# Designing a minibinder for a streptococcal ImmA/IrrE family metallo-endopeptidase

Target sequence: MLNDKIQELLNKYNVFLYFFDDHILQRDGFYIPSIKTIFINNKLNEDEQFRVILHELGHLKHLSYNHINLIVKHENEANRFMIRKLIEEQLRIQDEGNFNWLLFAKQHHLNTICDETMIQEEYKKLISRE

Starting binder sequence: SLEAALELMERIFAAAKKKAKDPEKLEQIQDKARPTFIKILQVWGEIIDASKSGEDKEELRQELENLVDEMQEYDEEIEELANQ

All structures and binding effects here are computed rather than measured, so they may be mistaken.

## Binder helices 1 and 2 at the target's strands

Problem: Can the Ala5→Phe variant out-bind the starting design in the prediction?

Solution: Yes, it can, and it becomes the best design so far. Ala5, in binder helix 1, only grazes target Ile35. Phe5 reaches target Tyr18, Ile35 and Phe39, so the gain probably comes from covering a hydrophobic patch that a methyl group leaves open.

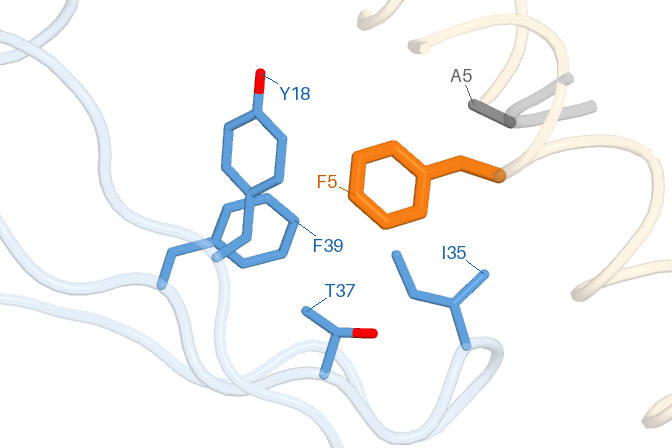
Ala5→Phe beside target Tyr18, Ile35, Thr37 and Phe39, with the old side chain gray, the new one orange and target residues blue. These views use one predicted model apiece and draw its polar contacts as dashes; the description keeps to bonds found in a majority of the models.

Problem: Does Phe37→Leu strengthen the binder's predicted hold on the target?

Solution: No, binding stays roughly where it was, and Phe37 remains. Both side chains rest against target Ile35 from helix 2, which suggests that this contact needs a hydrophobic group but no aromatic ring.

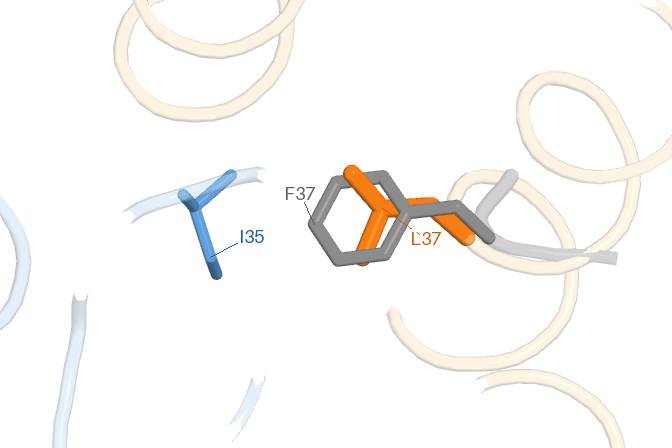
Phe37→Leu beside target Ile35, with the old binder laid onto the new pose.

## The target loop around His23 and Leu25

Problem: Tighter or looser predicted binding after Arg61→Gln/Leu64→Glu?

Solution: Much looser, and both edits are dropped. In helix 3, Arg61 hydrogen-bonds to the backbone of target His23 and touches that residue and Gln26, while Leu64 lies against target Leu25. The variant cannot be placed reliably, so its contacts are unknown. Putting a charge against a leucine is a plausible cause, though the edits are not separated here.

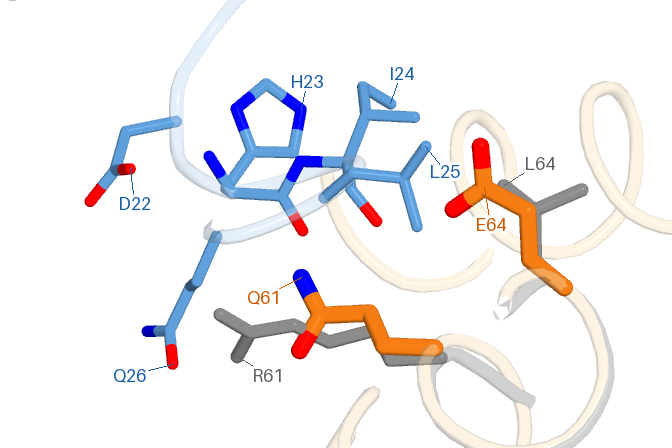
Arg61→Gln/Leu64→Glu laid onto the earlier design's pose, near target His23, Ile24, Leu25 and Gln26.

Problem: Is it true that Ile47→Phe/Ser51→Thr would leave modelled binding unaffected?

Solution: No, binding would drop sharply, so neither edit is kept. In helix 2, Ile47 meets target Ile24, and Phe47 adds target His23. Thr51 loses the faint touch that Ser51 has with His23. Binder Trp44 and Glu65 gain contacts, but Lys57 leaves His23 and Asp75 loses its hydrogen bond to the backbone of target Ser34. The bulkier pair may shift how the binder sits.

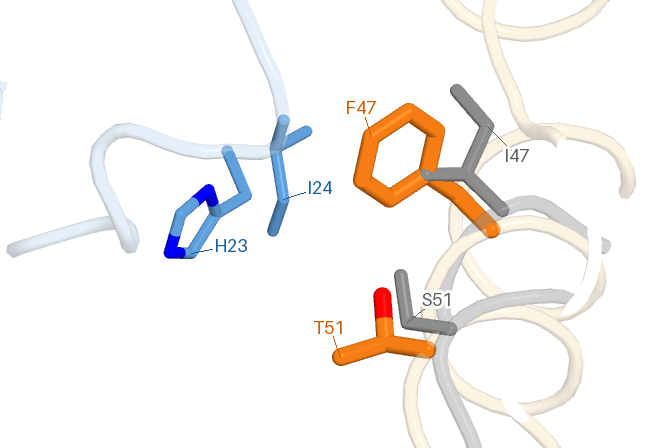
Ile47→Phe/Ser51→Thr beside target His23 and Ile24.

Problem: Can the Leu64→Phe/Glu80→Gln variant out-bind the best design so far, as computed?

Solution: No, it falls short and is set aside. Phe64 keeps target Leu25 and adds Phe30, while position 80, late in helix 3, only skims the target either way. Neighbouring contacts rearrange: binder Trp44 trades target Phe39 for Leu25, Arg61 gains contacts, and Lys57 and Glu65 lose some. The ring may crowd its neighbours, although Gln80 could also contribute.

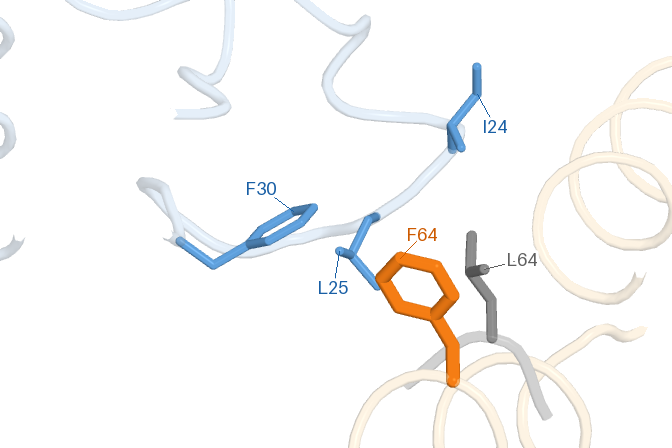
Leu64→Phe beside target Ile24, Leu25 and Phe30.

## The target segment from Tyr31 to Lys36

Problem: Does Gln72→Phe strengthen the modelled grip on the target?

Solution: No, binding barely moves, and Gln72 stays. From helix 3, its amide hydrogen-bonds to the backbone of target Tyr31. Phe72 cannot do that and instead leans on target Pro33 and His59, while binder Glu79 loses Pro33. These and a few gains elsewhere appear to balance out.

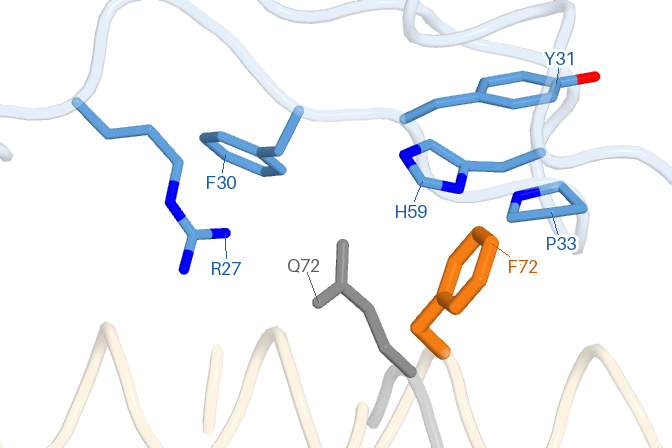
Gln72→Phe near target Arg27, Phe30, Tyr31, Pro33 and His59.

Problem: Is binding predicted to be tighter or looser after Ile12→Phe?

Solution: Neither, really, so Ile12 is retained. In helix 1 it already covers target Ser34, Ile35 and Lys36. Phe12 keeps these and extends to target Phe16, but the extra reach brings no clear benefit.

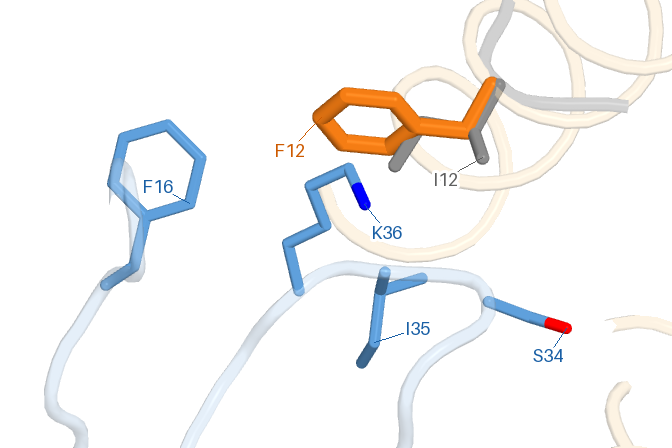
Ile12→Phe beside target Phe16, Ser34, Ile35 and Lys36.

## Along binder helices 1 and 3

Problem: Is it true that Leu8→Ile/Arg61→Gln would leave predicted binding unaffected?

Solution: Yes, essentially unaffected, and the pair is not adopted. In helix 1, Ile8 keeps target Ile35 but loses Phe16. Gln61 gives up arginine's wider contacts yet preserves the hydrogen bond to the target His23 backbone, and binder Trp44 gains target Tyr18. Since glutamine seems tolerated here, Glu64 is the likelier cause of the earlier steep loss.

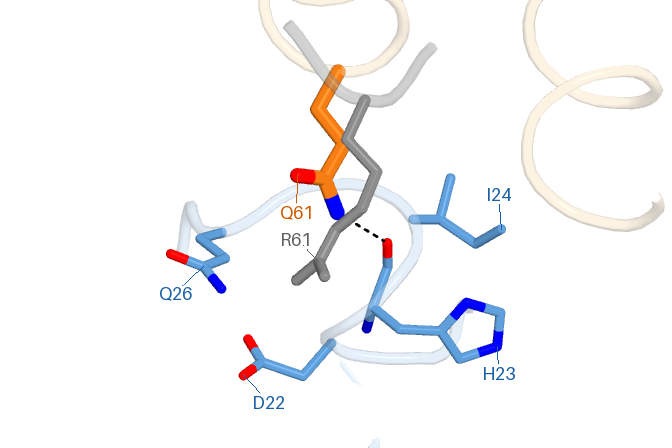
Arg61→Gln near target Asp22, His23, Ile24 and Gln26.

Problem: Is the Glu7→Pro/Arg61→Gln variant expected to out-bind the best design so far?

Solution: Yes, by a wide margin, and both edits carry forward. Gln61 again holds the target His23 backbone, and position 7 makes no lasting contact as either residue. Binder Leu2 and Trp44 now reach target Tyr18. Proline may reshape the start of helix 1 and bring Leu2 in, but the contacts do not explain so large a gain, and Pro7 is never tested alone.

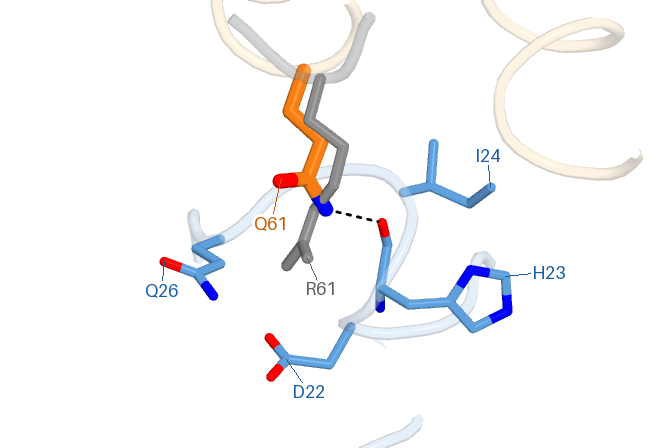
Arg61→Gln in the variant with Pro7, near target Asp22, His23, Ile24 and Gln26.

Problem: Does Glu73→Tyr/Ile78→Ser strengthen computed binding?

Solution: No, binding gets weaker, and the edits are discarded. In helix 3, position 73 stays clear of the target, Ser78 loses the light touch of Ile78 on target Ser34, and binder Glu79 leaves target Pro33. Removing a hydrophobic side chain might loosen the helix, but these small contact changes settle little.

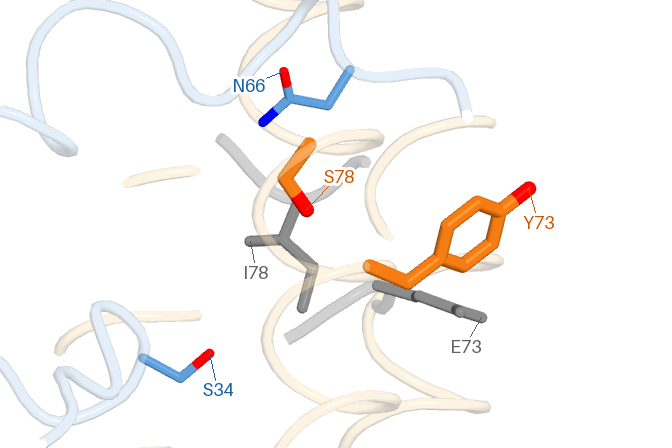
Glu73→Tyr/Ile78→Ser near target Ser34 and Asn66.

Problem: Tighter or looser binding in the model after Gln72→Thr?

Solution: Neither, really, and Gln72 again stays. The shorter threonine loses the hydrogen bond to the target Tyr31 backbone, and binder Asp75 loses its bond to the target Ser34 backbone. With phenylalanine also tying, the Tyr31 bond looks dispensable.

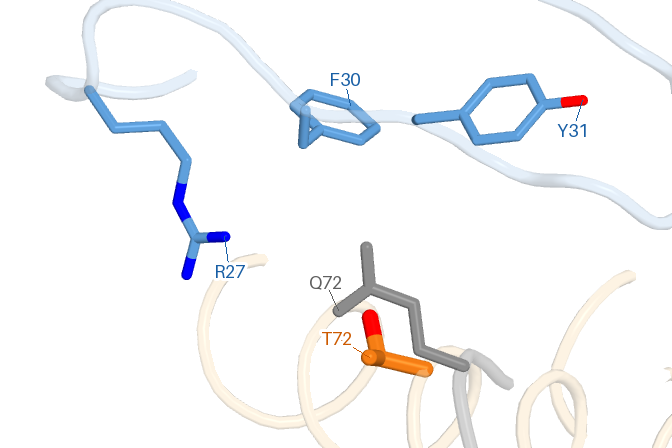
Gln72→Thr near target Arg27, Phe30 and Tyr31.

Problem: Is it true that Phe5→Met/Glu79→Asp would leave computed binding unaffected?

Solution: Yes, essentially, so nothing is carried forward. Met5 covers target Tyr18, Ile35 and Phe39, missing only the Thr37 contact that Phe5 now makes. In helix 3, position 79 moves from target Pro33 to Leu63. A long, flexible hydrophobic side chain seems able to stand in for the ring.

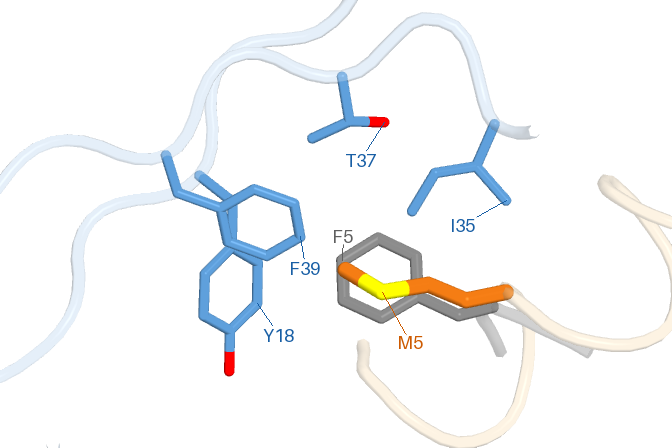
Phe5→Met beside target Tyr18, Ile35, Thr37 and Phe39.

Problem: Can the Leu8→Lys/Glu79→Pro variant beat the best design so far in predicted binding?

Solution: No, it falls short and is dropped. Lys8 keeps target Phe16 and Ile35 and adds hydrogen bonds to Thr37 and the Ile35 backbone. Pro79 trades target Pro33 for Leu63. The new bonds may not repay the cost of a charge in a hydrophobic patch, or proline may disturb helix 3.

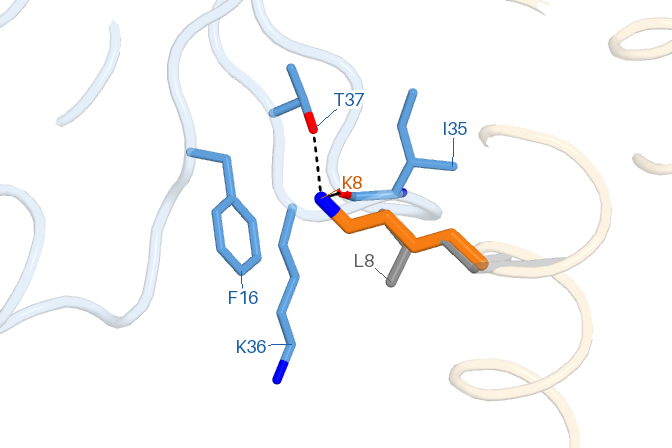
Leu8→Lys beside target Phe16, Ile35, Lys36 and Thr37.

Problem: Does Glu65→Phe strengthen the predicted hold on the target?

Solution: No, binding weakens, and the edit is not kept. Glu65, in helix 3, touches target Leu25 and forms a salt bridge with target Arg27. Phe65 lies against both but offers the arginine no hydrogen-bond acceptor, which probably explains the loss.

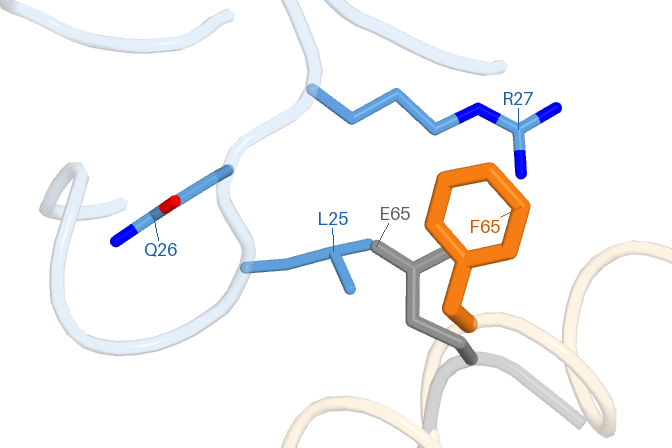
Glu65→Phe beside target Leu25, Gln26 and Arg27.

Problem: Tighter or looser modelled binding after Phe5→Tyr/Glu73→Arg?

Solution: Looser, so both edits are left behind. Tyr5 keeps target Tyr18, Ile35 and Thr37 but loses Phe39, which binder Leu2 picks up. Arg73 does not engage the target. The added hydroxyl may suit the hydrophobic patch poorly, though the charge reversal at 73 could also matter.

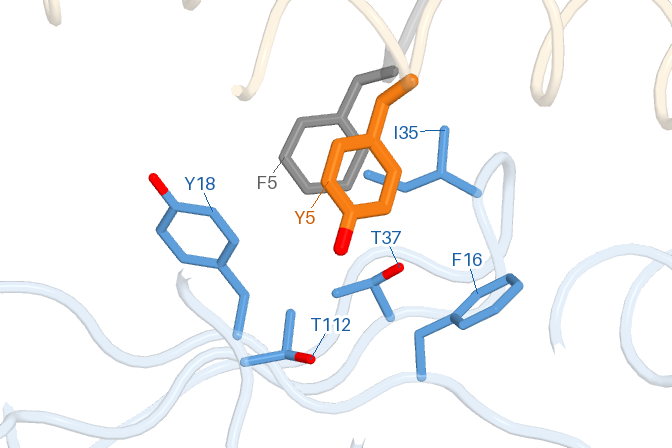
Phe5→Tyr near target Phe16, Tyr18, Ile35 and Thr37, with the old binder laid onto the new pose.

Problem: Is it true that Leu2→Val/Glu77→Asp would leave the binding prediction unaffected?

Solution: Yes, essentially unaffected, and the best design so far stands. Val2 still reaches target Tyr18. In helix 3, Asp77 loses a marginal contact with target Asn66, and binder Met71 leaves target Ile32. Neither lost contact seems to carry much weight.

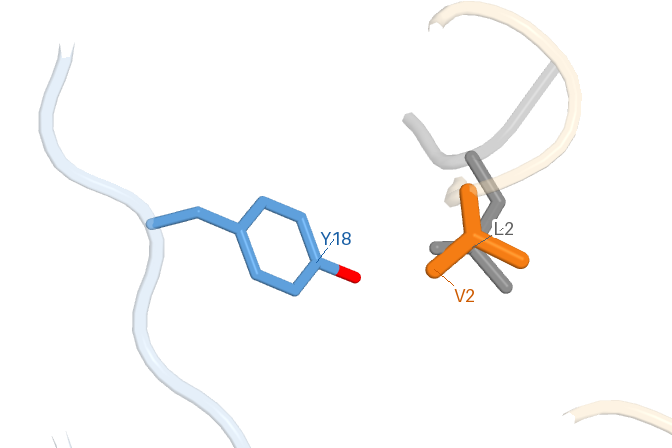
Leu2→Val beside target Tyr18.

## The target surface from Arg27 to Ser34

Problem: Can the Glu65→Ser/Val68→Ile variant out-bind the best design so far in the model?

Solution: Yes, it can, and both edits are kept. Ser65 gives up the salt bridge and the target Leu25 contact, but hydrogen-bonds to target Arg27 through both its side chain and its backbone. One helical turn along, Ile68 meets target Phe30 as valine does, with slightly more bulk. Either edit could supply the gain. Unlike Phe65, serine preserves a polar partner for the arginine.

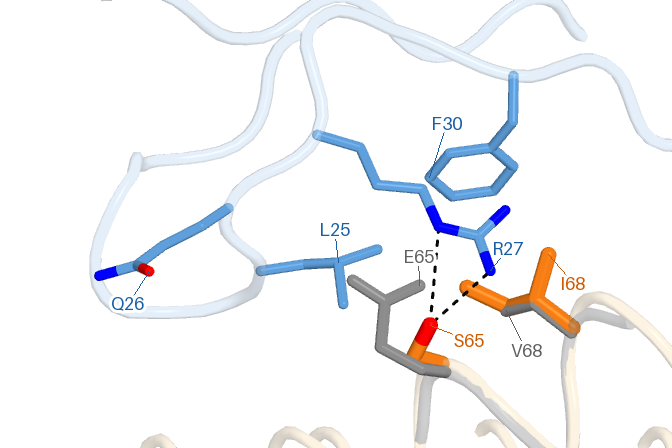
Glu65→Ser/Val68→Ile beside target Leu25, Gln26, Arg27 and Phe30.

Problem: Does Ile68→Met strengthen predicted binding to the target?

Solution: No, binding gets weaker, and Ile68 remains. Met68 keeps target Phe30 and adds Ile32, but binder Gln72 loses its bond to the target Tyr31 backbone and Asp75 fits less closely against target Ser34. The longer side chain may nudge helix 3 out of place, where a compact, branched one fits.

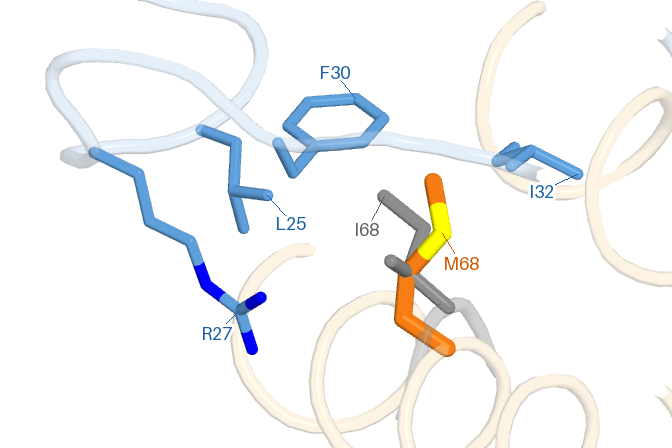
Ile68→Met near target Leu25, Arg27, Phe30 and Ile32.

Problem: Is binding expected to be tighter or looser after Leu2→Met/Asp75→Leu?

Solution: Far looser, and neither edit is kept. Before the edits, Leu2 touches target Tyr18, while Asp75, in helix 3, nestles against target Pro33 and Ser34 and hydrogen-bonds to the serine's side chain and backbone. The variant yields no trustworthy arrangement on the target. Leucine cannot make those bonds, so Leu75 is the likelier cause, though Met2 is not ruled out.

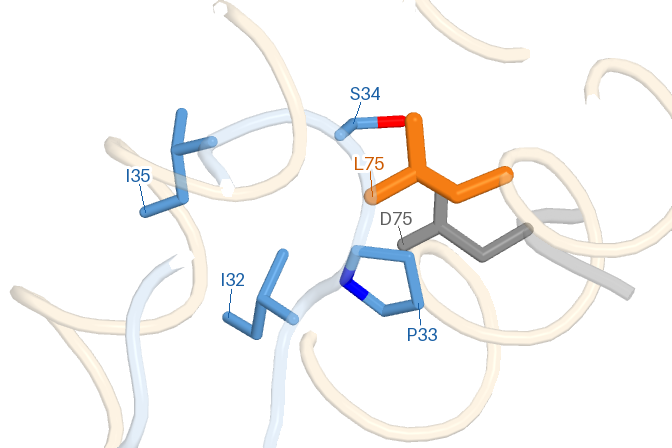
Asp75→Leu laid onto the earlier design's pose, near target Ile32, Pro33, Ser34 and Ile35.

## What this target wants from a binder

The best design overall carries Ala5→Phe/Glu7→Pro/Arg61→Gln/Glu65→Ser/Val68→Ile. It is predicted to bind far better than the starting design, with a confidently modelled interface.

Final binder sequence: SLEAFLPLMERIFAAAKKKAKDPEKLEQIQDKARPTFIKILQVWGEIIDASKSGEDKEELQQELSNLIDEMQEYDEEIEELANQ

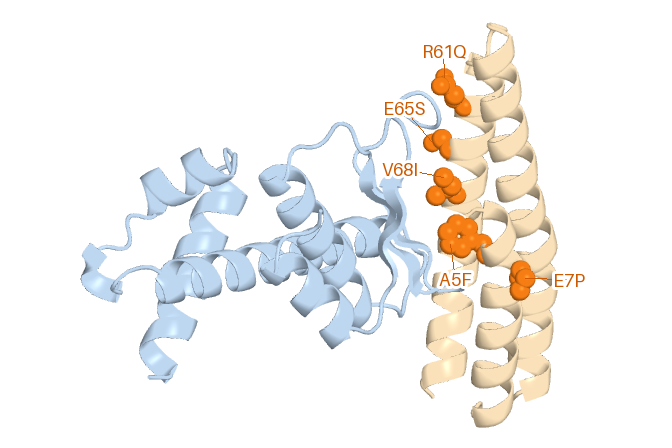
The final complex, with the target pale blue, the binder pale orange and side chains that differ from the start as orange spheres.

The predictions favor hydrophobic cover over target Phe16, Tyr18, Ile35 and Phe39. Binder position 5 wants a large nonpolar side chain such as phenylalanine, supported by Leu2, Leu8, Met9, Ile12 and Phe37. Binder Trp44, never edited, spans target Tyr18, Phe20, Ile24, Phe30 and Phe39. Nearby, the predictions favor aliphatic residues of moderate size: binder Ile47 against target Ile24, Leu64 against Leu25 and Ile68 against Phe30.

Along the target's loops, they favor polar partners: binder Gln61 for the His23 backbone, Ser65 and Asp69 for Arg27, and Asp75 for Ser34. Binder position 72 is permissive. Pro7 is worth keeping together with Gln61, although it makes no direct contact.

The predictions argue against phenylalanine at binder position 65 and methionine at 68. Less certainly, because these edits come in pairs, they argue against charges at 8 and 64, aromatic bulk at 47 and 64, tyrosine at 5 and a nonpolar residue at 75. Extra contacts are not enough in themselves, since several variants reach more of the target while losing predicted affinity.